User: What chemical problem does this site on Lachnospiraceae holo-[acyl-carrier-protein] synthase pose for an antibody Fv?

Target: MILGIGCDLLEIGRMERLLRRRTGLNRIFTERELSHAAGRSAVLAGDFCVKEALSKAFGTGLSAFSLPEVEVLRDPAGKPYVVLYGRARALYERLGGRRILVSISDTRELVMAQALLEG

Starting design: VH: QVQLVQSGAEVKKPGASVKVSCKASGYNIEVTKMNWMRQAPGQGLEWMGWIFTFADKTTYADKFQGRVTFTLDTSISTAYMELSRLRSDDTAVYYCARLGVKDDFSDDDDVIWGQGTLVTVSS VL: DVVMTQSPLSLPVTLGQPASISCRSSQSLYQGNRITLLHWYLQKPGQSPQLLIYLESNRASGVPDRFSGSGSGTDFTLKISRVEAEDVGVYYCMQLVYDIYTFGQGTKLEIK

Predicted complex (target, then binder):
Amino acid sequence: MILGIGCDLLEIGRMERLLRRRTGLNRIFTERELSHAAGRSAVLAGDFCVKEALSKAFGTGLSAFSLPEVEVLRDPAGKPYVVLYGRARALYERLGGRRILVSISDTRELVMAQALLEG
Amino acid sequence: QVQLVQSGAEVKKPGASVKVSCKASGYNIEVTKMNWMRQAPGQGLEWMGWIFTFADKTTYADKFQGRVTFTLDTSISTAYMELSRLRSDDTAVYYCARLGVKDDFSDDDDVIWGQGTLVTVSS
Amino acid sequence: DVVMTQSPLSLPVTLGQPASISCRSSQSLYQGNRITLLHWYLQKPGQSPQLLIYLESNRASGVPDRFSGSGSGTDFTLKISRVEAEDVGVYYCMQLVYDIYTFGQGTKLEIK
């Protein structure tokens, strides 16, 4: 059963500007996300969009958990997936979640992500 | 040390505008929501909205839609709230605040409020 | 728009006695599947507000266990099992459905 769906769009240029400041990244991203991205703005922009898309799929927006509690990783085939921690994990379980599916797409200027919560 | 330091008290006439500043130190103001609240004398707290600059998102409470503007200057780590077409019932202490809740990933996720800025609107 | 209504607005309490504060929302804050988007704040005299309870029933860090929260989607209660002098101040409930925040009117707790 689908419990929720969300999507999000972000201008990659906004991530480029944030990376030039180099402070506060840990309020958004985990060490593994930062390491995997290796400074690539489009990758981090996609990871952020997944976190926001999932907040919409939960139906709570960005207030119910912190952004690093949704960790966006890649499997060996390069497919994005999420790992949840803390309040994000607790919320997922309270909602009756069994699986989260995500997809990321980008152009030169924009990234989009979708998140689907299955219960 | 995380701090939010607001600009000083202001006295305005009805119909004018006021712009309150909120300077952050000890964290990156761009990567969290900055909330604005007000509290009229002897009254309760009233949420005015928030800005999350990195997400390119701003939300204004319906009561203030069309009269309030939030901005942020990241180069000087300062958020601003501007309220226009002031009325006498806009007399209040105005607060900026980071309303985060502690988690396992950040050392600076505590709730913090500015000290408040008294804005008095009188003829 | 969500309207938050607190009662009582003034709450005189004898030291050491329990206190109970009610908050009602004009629409459900329950988002399905056991998540309720409600926080409680305390504003002590001369201070900025501080978080007491988040998501209906979770105590914030450093908050004594004499504080507890409960509710039913539209009706919420903050309880203090034994009121101490440091508990004096104004208590606010706050909702955060869809990133829109609304405070209740406040309940002023005083020692009688």

Reply: Its helices and loops mix greasy side chains with arginines and other polar groups, so a binder must cover nonpolar surface without stranding charges away from water. All structures and outcomes here are computed predictions, not measurements. Antibody residues are marked heavy or light, and unmarked residues are the target's. Numbering runs sequentially along each chain.

User: Would you keep heavy Thr32Phe or drop it?

Reply: Drop it; predicted binding suffers badly. Heavy Thr32, in CDR-H1, rests against Arg27, and with phenylalanine the complex cannot be modelled reliably. The ring may be too large for the space.

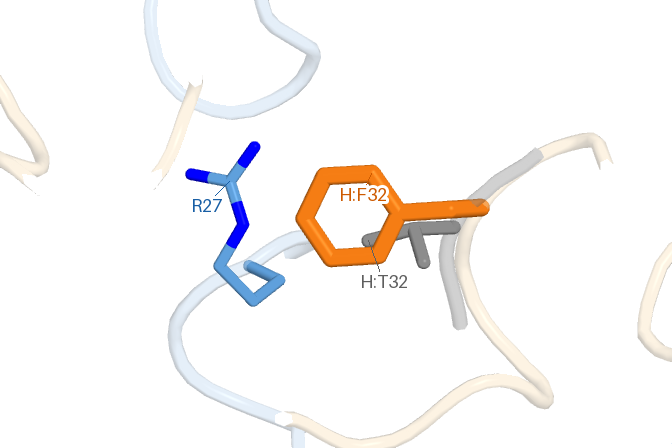
Heavy Thr32Phe beside target Arg27, with the old side chain gray, the new one orange and target residues blue. The close-ups each come from a single predicted structure, whose polar contacts are dashed; some don't hold up in repeat predictions, and the text doesn't count them.

User: Where does heavy Phe105Asn stand relative to the running best?

Reply: Behind it in predicted binding. Heavy Phe105, in CDR-H3, lies against Tyr85, whereas asparagine finds no lasting contact and the antibody shifts. A small amide probably cannot replace that aromatic packing.

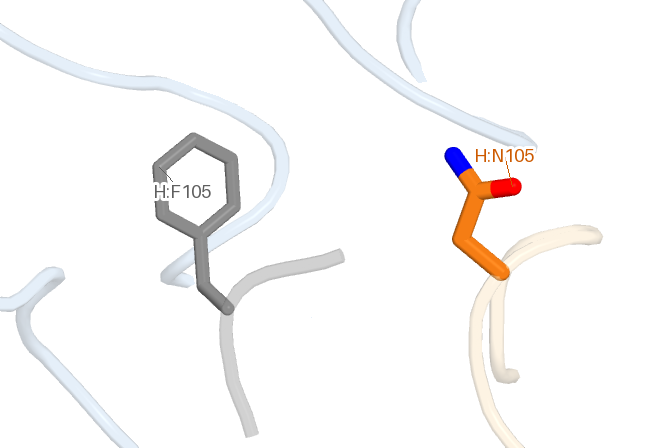
Heavy Phe105Asn, with the old binder laid onto the new pose and no target residue close enough to draw.

User: Up, down or flat: binding after heavy Ala55Glu?

Reply: Sharply down, as modelled. Heavy Ala55, in CDR-H2, only grazes Arg14 and Phe48, and the variant has no dependable placement. A longer, charged side chain may fit poorly beside the nonpolar Phe48.

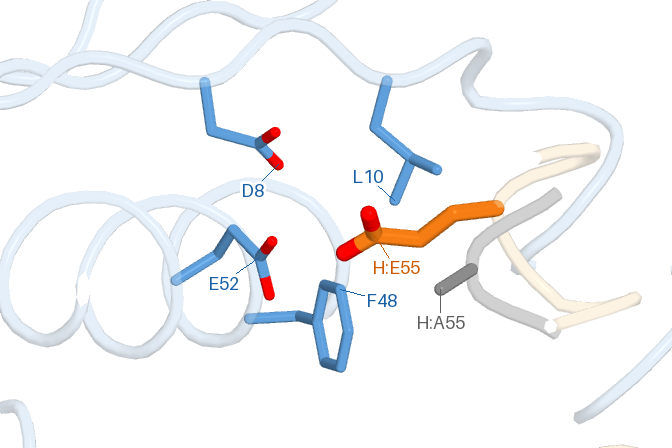
Heavy Ala55Glu with target Asp8, Leu10, Phe48 and Glu52.

User: Is heavy Thr53Ala with heavy Lys102Gln an improvement?

Reply: No, it's a predicted step backward. Heavy position 53 retains its backbone hydrogen bond to Arg14. In CDR-H3, where the lysine has no regular partner, heavy Gln102 meets Ser63 and makes a backbone hydrogen bond to Arg87. Heavy Asp103 also escapes the like charge of Glu69. These contacts don't explain the loss.

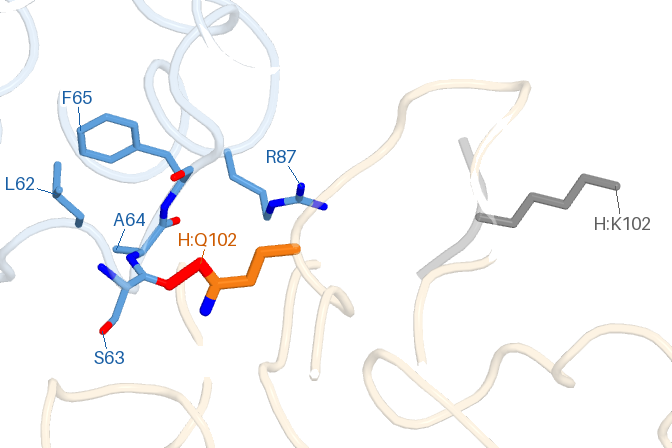
Heavy Lys102Gln near target Leu62, Ser63 and Arg87, with the old binder laid onto the new pose.

User: Keep or drop heavy Thr53Glu, heavy Phe54Ser and light Asp99Ile together?

Reply: Drop them; computed binding suffers greatly, and no trustworthy pose emerges. Before the edits, both heavy residues make backbone hydrogen bonds to Arg14, heavy Phe54 nestles among Arg14, Met15, Leu18, Ile28 and Phe48, and light Asp99 skims Leu62 and Ser63. Removing the ring from that greasy pocket is a plausible cause, but this round cannot separate the edits.

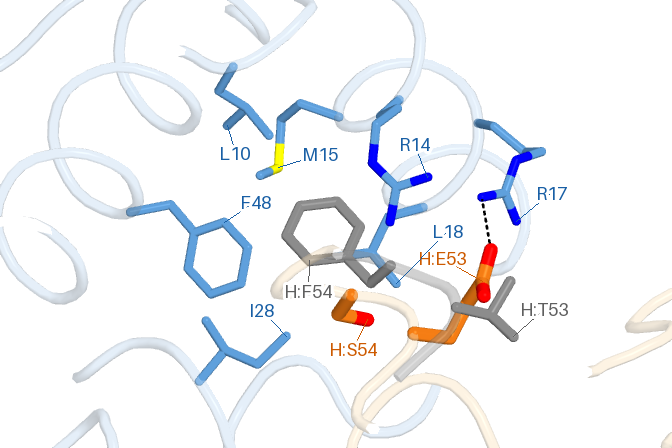
Heavy Phe54Ser and heavy Thr53Glu among target Arg14, Met15, Leu18, Ile28 and Phe48.

User: Where does light Gln31Ile stand?

Reply: Far ahead in predicted binding, so it becomes the running best. The CDR-L1 glutamine has no stable contact, while isoleucine leans on Arg87 and forms a backbone-to-backbone hydrogen bond with Leu91. Arginine's hydrocarbon stem likely suits a nonpolar neighbour. Contacts also change elsewhere: heavy Phe52 reaches Ile28, for example, while heavy Asn28 loses its hydrogen bond to Arg21.

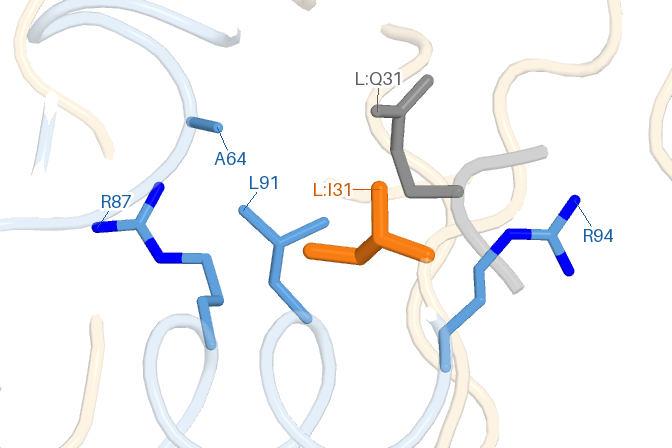
Light Gln31Ile with target Ala64, Arg87, Leu91 and Arg94, the old binder laid onto the new pose.

User: Up, down or flat after heavy Glu30Trp, heavy Asp103Val and light Ile31Trp?

Reply: Far down, by prediction, with no reliable pose. The edits remove the acids that pair heavy Glu30 with Arg21 and heavy Asp103 with Arg87, and replace the isoleucine lying against Arg87. Lost salt bridges and added bulk could both contribute.

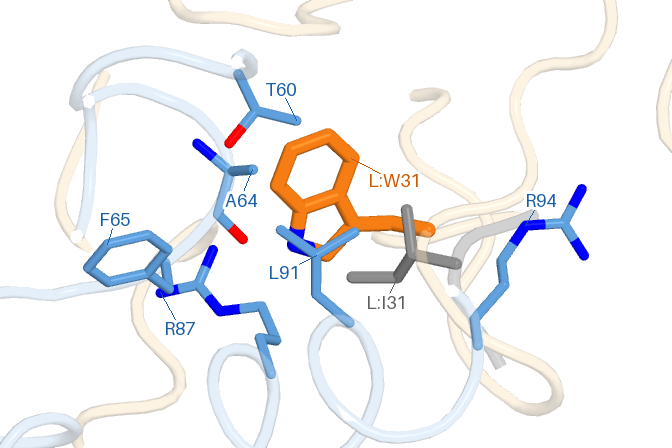
Light Ile31Trp near target Arg87, Leu91 and Arg94, with the variant laid onto the earlier design's pose.

User: Is light Leu96Asn an improvement?

Reply: No, modelled binding slips backward. Either side chain at this CDR-L3 position only brushes Ser63 and Ala64. The cost may be indirect, since among other rearrangements light Ile31 loses its backbone bond to Leu91.

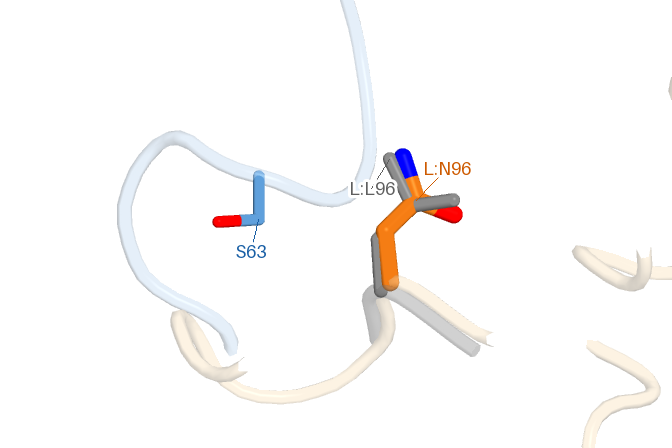
Light Leu96Asn beside target Ser63.

User: Would you keep light Leu96Asp or drop it?

Reply: Drop it; expected binding suffers severely. Aspartate exchanges leucine's glancing contacts for a salt bridge to Arg87, but heavy Asp103 loses its own bridge to that arginine. The acids may compete for it, although with heavy Asp110 gaining a bridge to Arg27, the size of the loss is unexplained.

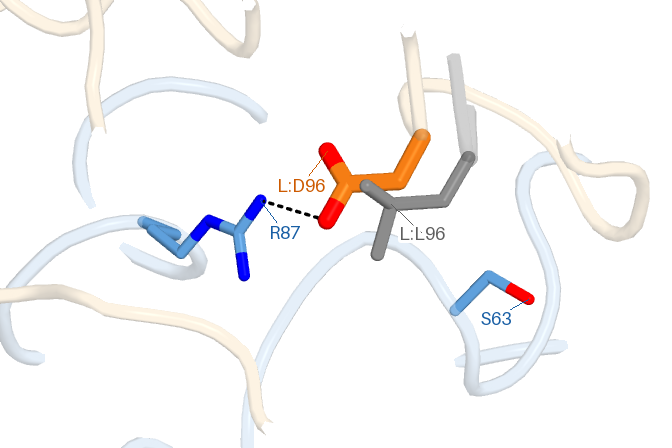
Light Leu96Asp with target Ser63 and Arg87.

User: Where does the combination of heavy Phe105Gly, heavy Asp107Asn and light Leu96Asn stand?

Reply: Behind the running best, as computed. Glycine gives up the ring's packing against Pro68, Glu69 and Tyr85. Heavy position 107 loses its faint touch on Asn26 and Arg27, and light position 96 still grazes Ser63 and Ala64. Both removing that ring and light Leu96Asn fare poorly alone, so either could be responsible.

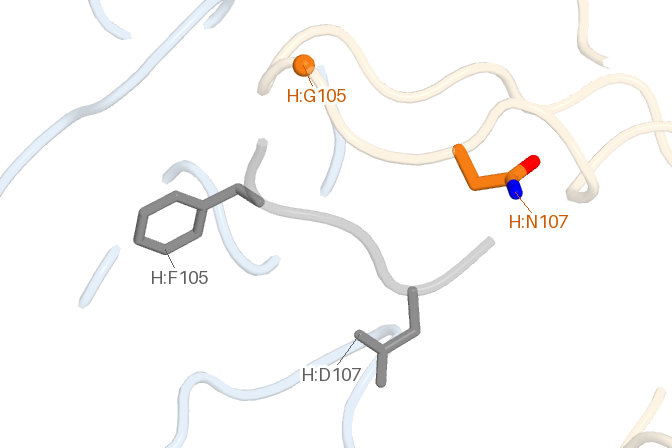
Heavy Phe105Gly and heavy Asp107Asn, with the old binder laid onto the new pose and no target residue close enough to draw.

User: Up, down or flat after heavy Lys33Ile, heavy Asp107Asn and heavy Val111Thr?

Reply: Up, by prediction, and all three join the running best. In CDR-H1, lysine touches Leu62 and hydrogen-bonds to its backbone, whereas isoleucine sits against Ser63. Neither new CDR-H3 residue holds a target contact, and light Ile31 loses its backbone bond to Leu91, so that bond appears dispensable. Taking a positive charge away from an arginine-rich site may help, but no edit is isolated.

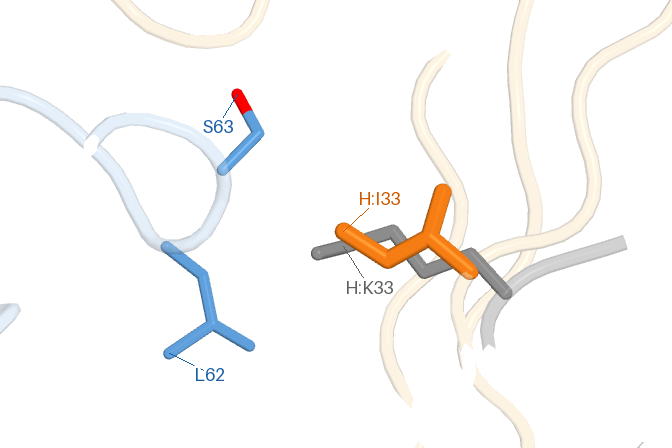
Heavy Lys33Ile with target Leu62 and Ser63.

User: Is heavy Thr53Glu with light Leu96His an improvement?

Reply: Yes, a predicted improvement, and both carry forward. Heavy Glu53 preserves the backbone bond to Arg14. Where leucine hardly reaches Ser63, light His96 packs against it and adds backbone and side-chain hydrogen bonds. Light Tyr30 also settles against Arg94. Histidine may offer a reach and polarity that leucine, asparagine and aspartate cannot combine, though the credit belongs to the pair of edits.

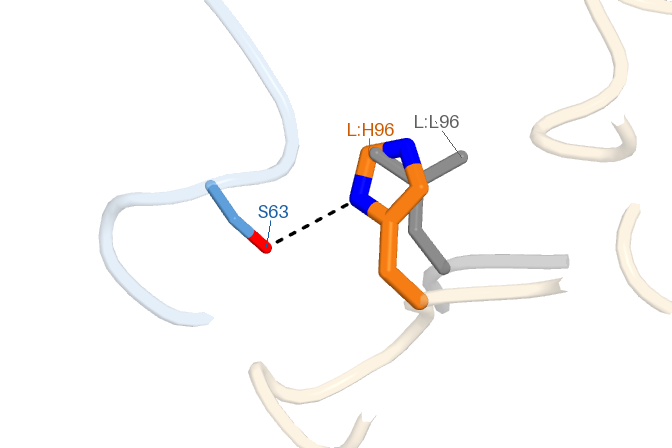
Light Leu96His beside target Ser63.

User: Keep or drop light Tyr30Leu?

Reply: Either way; predicted binding hardly shifts, and the running best retains tyrosine. Leucine only grazes Arg94, giving up tyrosine's packing and backbone hydrogen bond there. Nearby in CDR-L1, light Ile35 gains contact with Ala90, which may compensate.

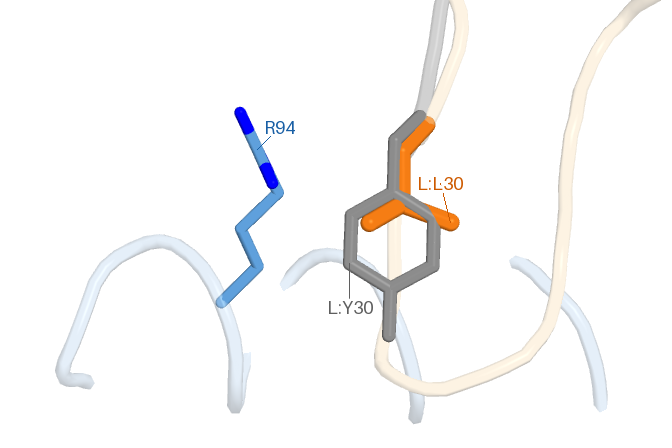
Light Tyr30Leu beside target Arg94.

User: Where does heavy Val101Ile stand?

Reply: About level in modelled binding, so valine stays. The extra carbon turns a faint CDR-H3 contact with Arg87 into closer packing, apparently too small a gain to matter.

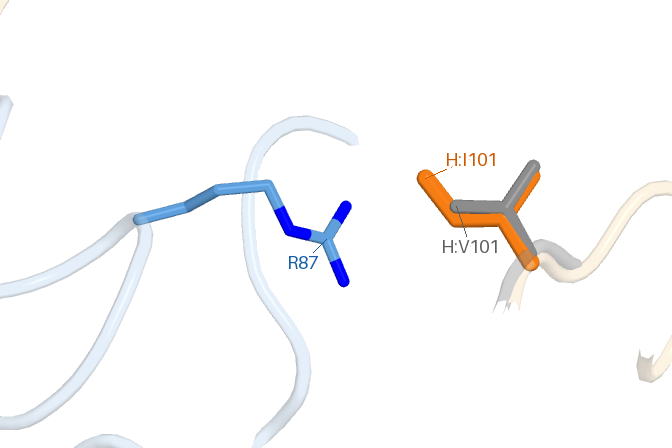
Heavy Val101Ile beside target Arg87.

User: Up, down or flat after light Tyr30Arg and light Leu55Pro?

Reply: Down, as computed. Light Arg30 loses tyrosine's hold on Arg94, perhaps through charge repulsion. In CDR-L2, proline scarcely reaches Arg87, which leucine lies against. Light Ile31 also leaves Arg87 and Leu91, while light Ile35 picks up Leu91 and Arg94. Thinner packing around Arg87 may matter, but neither edit is tested alone.

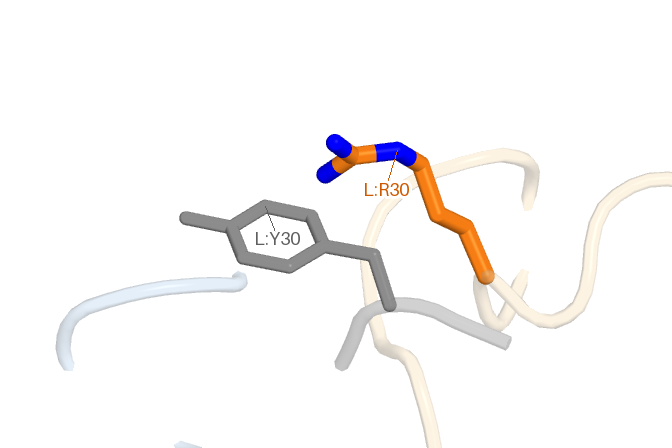
Light Tyr30Arg, with the old binder laid onto the new pose and no target residue close enough to draw.

User: Is heavy Phe54Tyr an improvement?

Reply: No, it's a step backward in predicted binding. Tyrosine keeps most of the pocket contacts and adds hydrogen bonds to the backbones of Arg14 and Met15, but loses Ile28. Those bonds probably fail to repay the cost of burying a hydroxyl in greasy surroundings.

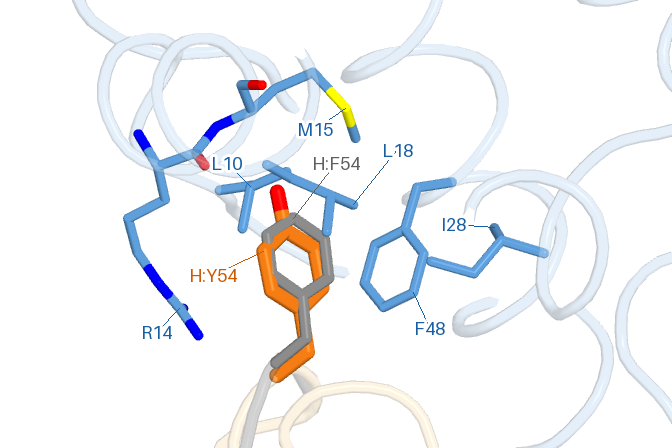
Heavy Phe54Tyr among target Leu10, Arg14, Met15, Leu18, Ile28 and Phe48.

User: Which design ranks best overall?

Reply: The one carrying heavy Lys33Ile, Thr53Glu, Asp107Asn and Val111Thr, with light Gln31Ile and Leu96His. It is predicted to bind far better than the start, with a confidently modelled interface.

Its sequence: VH: QVQLVQSGAEVKKPGASVKVSCKASGYNIEVTIMNWMRQAPGQGLEWMGWIFEFADKTTYADKFQGRVTFTLDTSISTAYMELSRLRSDDTAVYYCARLGVKDDFSNDDDTIWGQGTLVTVSS VL: DVVMTQSPLSLPVTLGQPASISCRSSQSLYIGNRITLLHWYLQKPGQSPQLLIYLESNRASGVPDRFSGSGSGTDFTLKISRVEAEDVGVYYCMQHVYDIYTFGQGTKLEIK

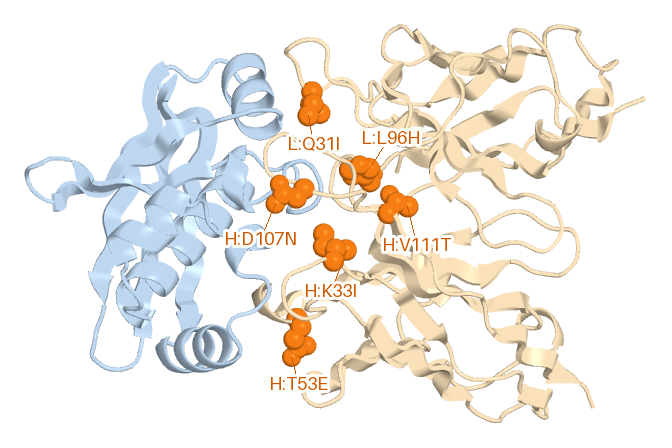
The whole final complex, target pale blue and binder pale orange, with side chains that differ from the start as orange spheres.

User: What does this target want from a binder?

Reply: The predictions favor phenylalanine at heavy 54, in the pocket lined by Met15, Leu18, Ile28 and Phe48, and at heavy 105, against Pro68 and Tyr85. Around Arg87 they favor aliphatic packing, most clearly from light Ile31, alongside light Leu55 and a salt bridge from heavy Asp103. At Ser63 they favor nonpolar heavy Ile33 and hydrogen-bonding light His96, though both are supported only by combined edits. Light 30 tolerates leucine, and heavy 101 isoleucine.

They disfavor a bulky ring at heavy 32, glutamate at heavy 55, an added hydroxyl at heavy 54, small replacements at heavy 105, and asparagine or especially aspartate at light 96. A new hydrogen bond or salt bridge is best weighed against the contacts it displaces.